User: How can a small helical binder cover a surface where exposed hydrophobic side chains lie beside histidines and positively charged arginines? The target is the OBG-type G domain of human mitochondrial ribosome-associated GTPase 2.

Target: AHAGMVGFPNAGKSSLLRAISNARPAVASYPFTTLKPHVGIVHYEGHLQIAVADIPGIIRGAHQNRGLGSAFLRHIERCRFLLFVVDLSQPEPWTQVDDLKYELEMYEKGLSARPHAIVANKIDLPEAQANLSQLRDHLGQEVIVLSALTGENLEQLLLHLKVLYD

Starting binder: SIYDYVFNELLSPDGKKIRKLFVDFLDENYLKDDKEAQAQIREIRKMMKRGENALAEVVVLMFLVDDIDKASDEFYEKYLQ

Co-folded model of the target and the binder:
Amino acid sequence: AHAGMVGFPNAGKSSLLRAISNARPAVASYPFTTLKPHVGIVHYEGHLQIAVADIPGIIRGAHQNRGLGSAFLRHIERCRFLLFVVDLSQPEPWTQVDDLKYELEMYEKGLSARPHAIVANKIDLPEAQANLSQLRDHLGQEVIVLSALTGENLEQLLLHLKVLYD
Amino acid sequence: SIYDYVFNELLSPDGKKIRKLFVDFLDENYLKDDKEAQAQIREIRKMMKRGENALAEVVVLMFLVDDIDKASDEFYEKYLQ
Repeated sequence: AHAGMVGFPNAGKSSLLRAISNARPAVASYPFTTLKPHVGIVHYEGHLQIAVADIPGIIRGAHQNRGLGSAFLRHIERCRFLLFVVDLSQPEPWTQVDDLKYELEMYEKGLSARPHAIVANKIDLPEAQANLSQLRDHLGQEVIVLSALTGENLEQLLLHLKVLYD
Repeated sequence: SIYDYVFNELLSPDGKKIRKLFVDFLDENYLKDDKEAQAQIREIRKMMKRGENALAEVVVLMFLVDDIDKASDEFYEKYLQ
């Protein structure tokens, strides 16, 4: 894939993938033992198509639980850049970015430094709106703020995907 | 990289024939004994018979290949250079 979405459970990665994809995201039909990426295709004019994958398997403490490390690494290595998807409605949502970067580093040194963008989801919720200014202050880097549920500001993500692609 | 070149060719609007060749290549050379991959391959072939491009499904299939760089190099040599 061109882009890999990583994020803790319930950050809204599946909803985001469906919202930006022109067709239903694909998943392998094998149901029960292997975490598999879901893939969506974003179509742009001029025959450009960008493949975005929802990369499963990151949970807090995954490195400690002997999780899916080798498969996760293989999937991440097949993405040109990452989207860190965070739930803006949770308390202190900036800590999700630090925690995601920490978990990536525990899988392999340098993974958190790969080209990436931060996507703060769920701006439609009051708790998320209340957290926005603190998130920006704490992170000190650009954040794409959107709602996968309502579609708010999805166009900024689509534009940014082209920038990261180029 | 050759992987990036092959990947972009597979996703191109003109890539229907290349996608079919690639799926057949992976089926024969890398995924023959992989039950999960075989189910995915069957679905892709059904989709292509209906006239669908199966872009996302081919990308999922690529995630199932253990050494995609080697597969991409071999495919490129046989079919794209």

Advisor: It has to bury the nonpolar groups while leaving the polar ones with partners or access to water. All structures and outcomes here are computed, not measured. Each mutant is built on and compared with the working design, the best so far.

User: What does Leu55→Ala do in binder helix 4?

Advisor: It is predicted to be strongly deleterious. Leu55 rests against target Ile41, and the mutant has no reliable bound model. Alanine is probably too short to cover that hydrophobic side chain.

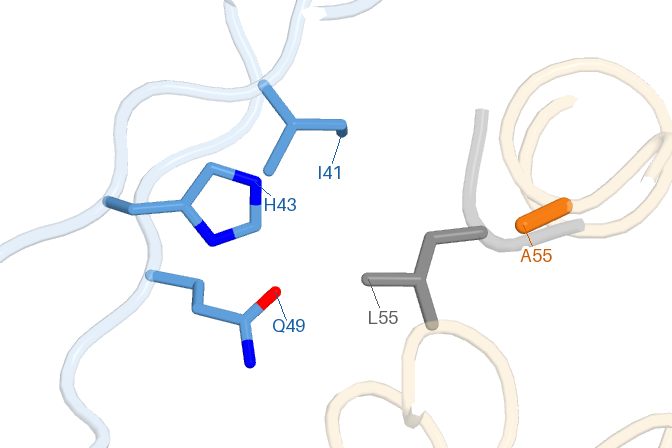
Leu55→Ala, with the old side chain gray, the new one orange, and target Ile41, His43 and Gln49 blue. Here and below, any dashes link polar atoms that lie close in one sampled model; the description keeps to bonds found in a majority of the models.

User: And Leu11→Gln with Val60→Leu?

Advisor: This is probably a poorer predicted binder. Leu11 in helix 1 only grazes the target, while Val60 in helix 4 fits against target Ala26, Ala28 and Val39. The mutant's placement is uncertain, and either edit could be responsible.

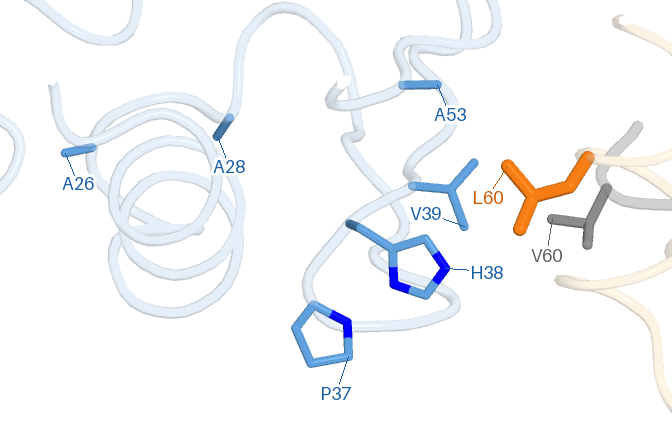
Val60→Leu near target Ala26, Ala28 and Val39.

User: What about Ala39→Gln with Phe63→Ser?

Advisor: A much weaker binder is expected, with no dependable docking. Binder Ala39 merely brushes target Ser29, but Phe63 in helix 4 contacts target Pro37, Val39, Ala53, His75 and Arg78. Losing that ring seems the likelier cause.

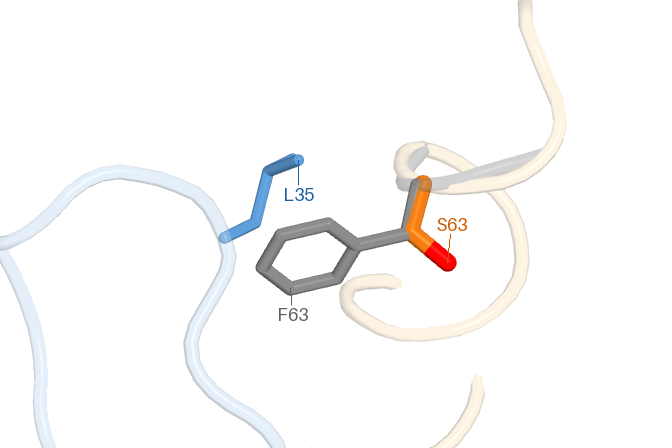
Phe63→Ser near target Leu35, with the old binder overlaid on the new pose.

User: How does Asn8→Asp fare?

Advisor: It is predicted to be beneficial and enters the working design. This helix 1 position keeps its hydrogen bond to target His2 and adds a salt bridge to target Arg80. A negative charge of nearly the same shape appears to suit this basic edge.

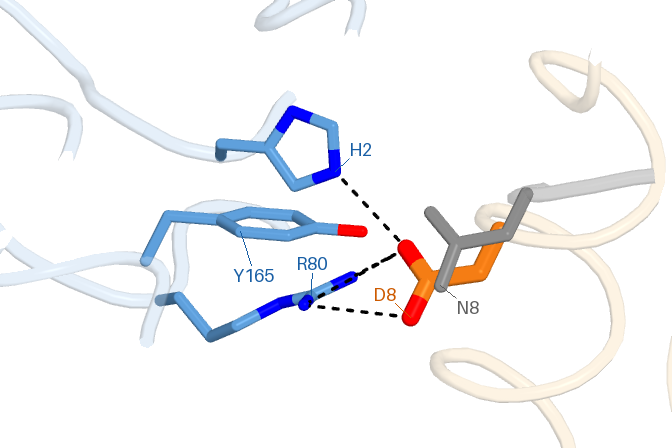
Asn8→Asp beside target His2, Arg80 and Tyr165.

User: What of Ala56→Tyr with Phe63→Leu?

Advisor: The pair gives a far poorer predicted binder, without a trustworthy pose. Ala56 in helix 4 lies against target Ala26, Val39 and Ile41, where tyrosine may not fit. Leucine may also replace the Phe63 ring poorly, and the two effects cannot be separated.

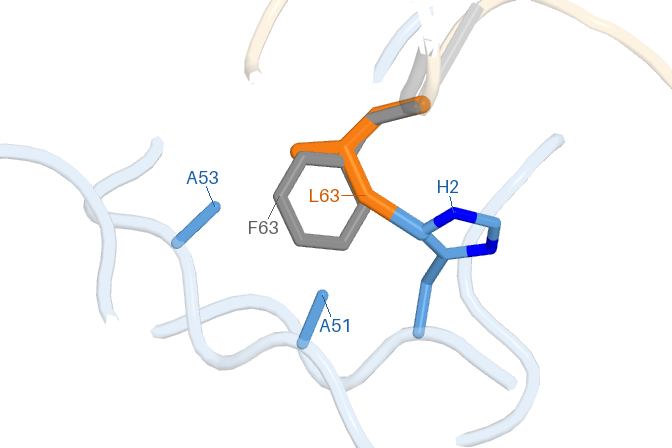
Phe63→Leu near target His2, Ala51 and Ala53, with the old binder overlaid on the new pose.

User: And Asp4→Phe with Gln40→Leu?

Advisor: This is expected to be a slightly stronger binder, and both edits carry forward. In helix 1, position 4 trades a salt bridge with target Arg80 for broader packing across target Arg78, Cys79 and Arg80. Aromatic rings can lie along arginine side chains, which may offset the lost charge. Binder position 40 only skims the target, before and after.

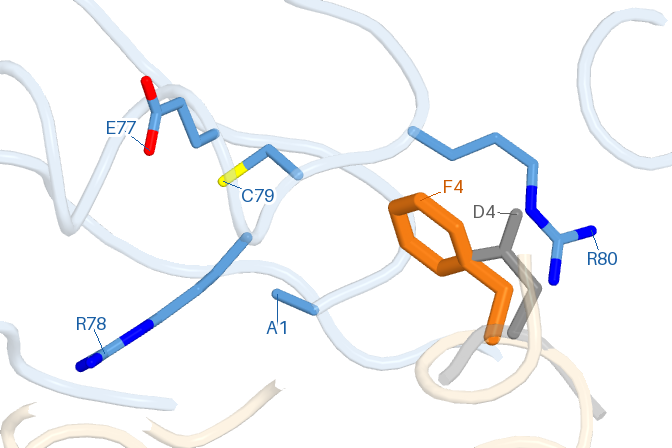
Asp4→Phe beside target Arg78, Cys79 and Arg80.

User: What happens with Tyr3→Arg?

Advisor: The prediction is strongly deleterious, and no convincing complex emerges. Tyr3 in helix 1 hydrogen-bonds to the backbone of target Ala1 and Arg78 and leans on the latter. Arginine probably loses that geometry while bringing positive charge to an already basic patch.

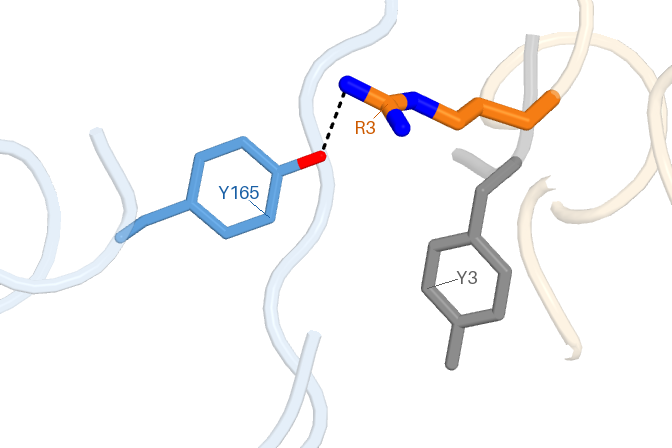
Tyr3→Arg near target Tyr165, with the old binder overlaid on the new pose.

User: How about Phe63→Ile with Asp66→Glu?

Advisor: Together they are predicted to be neutral, and neither is kept. Ile63 still touches target Pro37 and His75 and picks up Tyr30, while loop residue 66 loses its salt bridge to target Arg74. New contacts, including some from binder Glu36, may balance the losses.

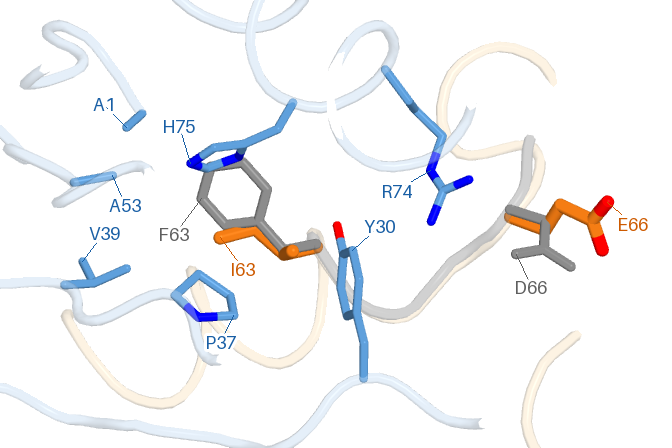
Phe63→Ile and Asp66→Glu near target Tyr30, Pro37, Arg74 and His75.

User: And Phe4→Val with Glu36→Val?

Advisor: Predicted binding is much weaker, with no reliable placement. The pair removes both the ring beside target Arg80 and a helix 3 glutamate that contacts target Tyr30 and Phe32 and pairs with Lys36. Either loss could matter.

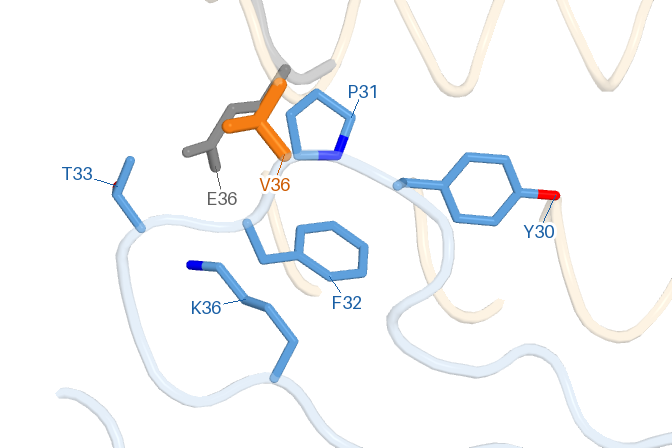
Glu36→Val near target Tyr30, Phe32 and Lys36.

User: What does Phe63→Ser do alone?

Advisor: It makes a far poorer predicted binder. Serine hydrogen-bonds to the backbone of target Lys36, but of the ring's packing partners it retains only Pro37. Binder Tyr3 also loses its hydrogen bonds. A small polar group apparently cannot fill this pocket.

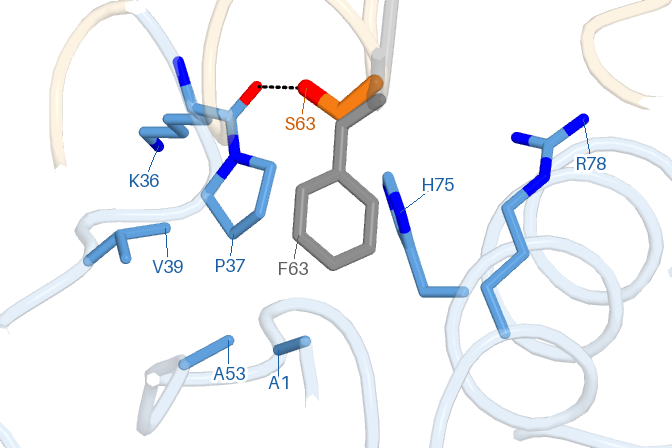
Phe63→Ser among target Lys36, Pro37, Val39 and His75.

User: What about Phe7→Leu with Lys46→Arg?

Advisor: This mutant is expected to be a much stronger binder and becomes the working design. Leu7 stays against target Ala1 and His2 but leaves Ala51, and binder Asp8 gains a hydrogen bond to target Tyr165. Position 46 in helix 3 makes no lasting contact either way. The smaller leucine may let helix 1 settle better, though neither edit is tested alone.

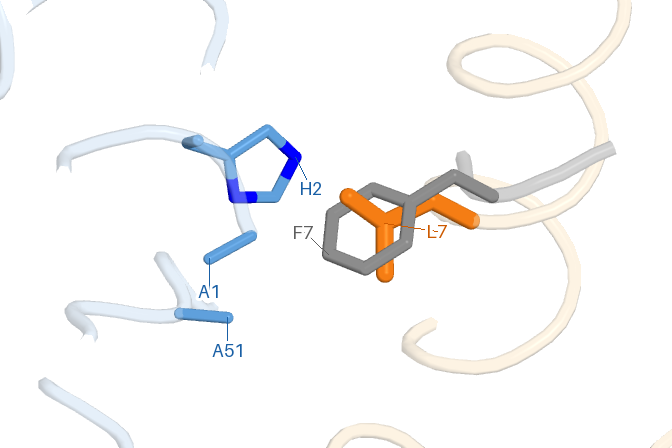
Phe7→Leu beside target Ala1, His2 and Ala51.

User: And Glu36→Thr with Met62→Trp?

Advisor: The combination is predicted to be deleterious. Thr36 still touches target Tyr30 but lacks the salt bridge to target Lys36. Binder position 62 keeps its backbone hydrogen bond to target Arg78. The lost charge pair is a plausible cause, although tryptophan's bulk could contribute.

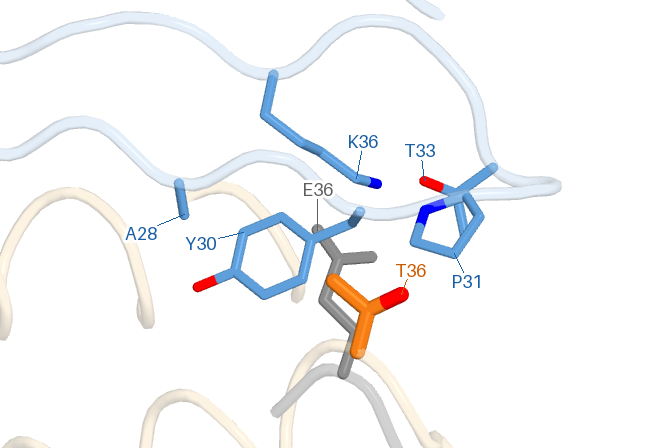
Glu36→Thr near target Ala28, Tyr30 and Lys36.

User: How does Phe4→Asp fare?

Advisor: A weaker binder is expected. Aspartate restores the salt bridge to target Arg80 but gives up contact with target Arg78 and Cys79. This single edit suggests that broad packing is worth more here than charge.

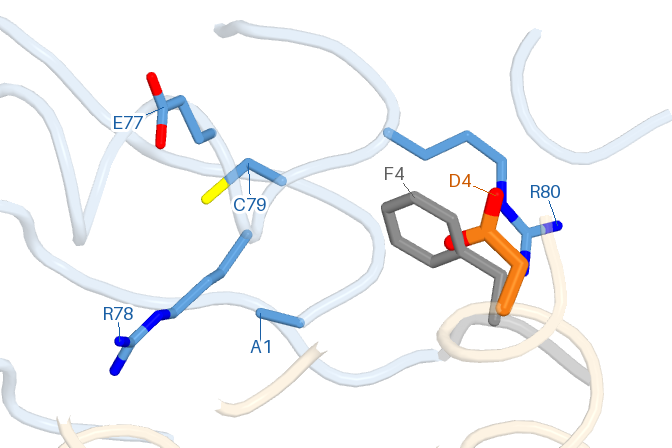
Phe4→Asp beside target Arg78, Cys79 and Arg80.

User: And Phe63→Ala?

Advisor: That is a poorer predicted binder. Alanine reaches only target Pro37, the binder shifts, and its Phe4 slips off target Arg78 and Cys79. Underfilling the pocket seems to disturb neighbouring contacts too.

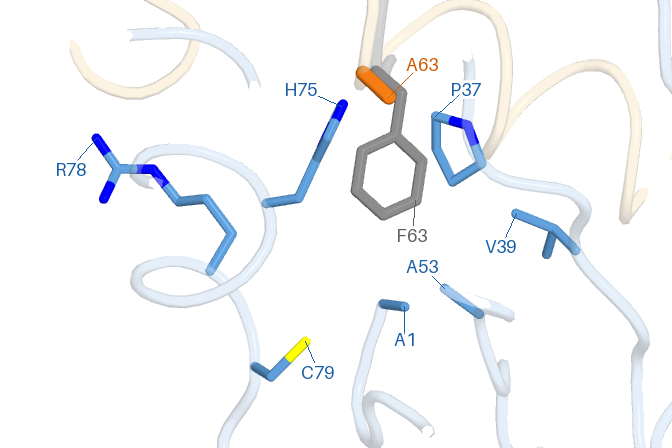
Phe63→Ala among target Pro37, Val39, His75 and Arg78.

User: What does Val60→Trp do?

Advisor: It is predicted to be deleterious. Valine nestles against target Ala26, Val27, Ala28 and Val39, whereas tryptophan meets target Lys36 and Pro37 instead. Binder Ala56 also loses target Ile41, suggesting that the large ring displaces helix 4.

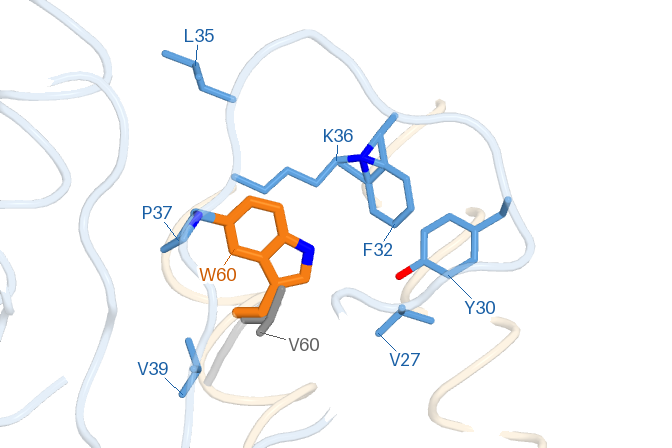
Val60→Trp near target Val27, Lys36, Pro37 and Val39.

User: What about Phe63→Trp?

Advisor: The mutant is expected to bind more weakly. Tryptophan keeps target Ala1, Pro37, Ala53 and His75 but loses Val39 and Arg78. The pocket appears sensitive to shape as well as hydrophobicity.

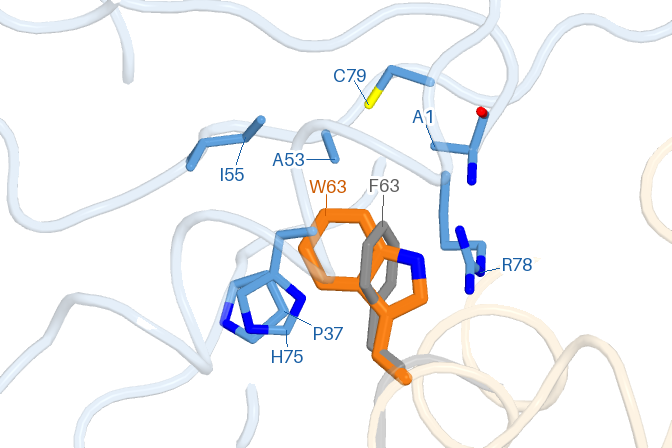
Phe63→Trp among target Pro37, Ala53, His75 and Arg78.

User: And Phe4→Trp?

Advisor: It is predicted to be neutral, so Phe4 stays. Both rings cover target Arg78, Cys79 and Arg80, suggesting room for a larger aromatic group but little reward for it.

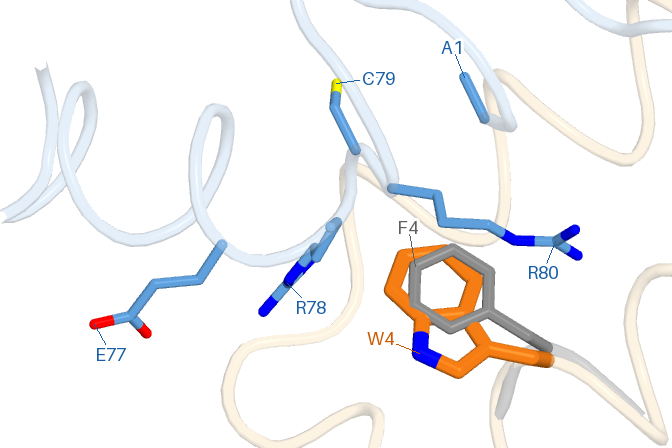
Phe4→Trp beside target Arg78, Cys79 and Arg80.

User: Which design ranks highest overall?

Advisor: The one carrying Asp4→Phe, Phe7→Leu, Asn8→Asp, Gln40→Leu and Lys46→Arg. It is a far better predicted binder than the start, with a confidently modelled interface.

Its sequence: SIYFYVLDELLSPDGKKIRKLFVDFLDENYLKDDKEAQALIREIRRMMKRGENALAEVVVLMFLVDDIDKASDEFYEKYLQ

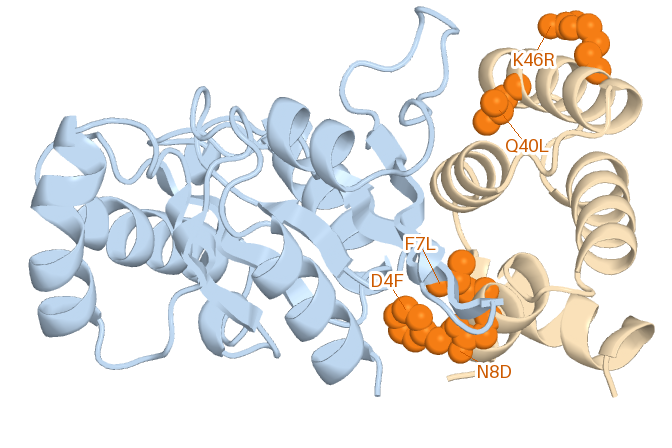
The final complex, with the target pale blue, the binder pale orange and side chains that differ from the start as orange spheres.

User: What does this target want from a binder?

Advisor: The predictions favor a closely fitted hydrophobic face on helix 4: Leu55 and a small Ala56 over target Ile41, a compact Val60 by target Ala28 and Val39, and Phe63 among target Pro37, His75 and Arg78. Isoleucine is tolerated at 63, at least alongside Glu66.

On helix 1 they favor Tyr3 for hydrogen bonds to the target backbone, an aromatic ring at 4 against the target arginines, and Asp8 near target His2 and Tyr165. Binder Leu7, and Glu36 opposite target Lys36, also look preferable, though that evidence comes from paired edits.

They disfavor arginine at binder position 3, aspartate at 4, alanine at 55, tryptophan at 60, and serine, alanine or tryptophan at 63.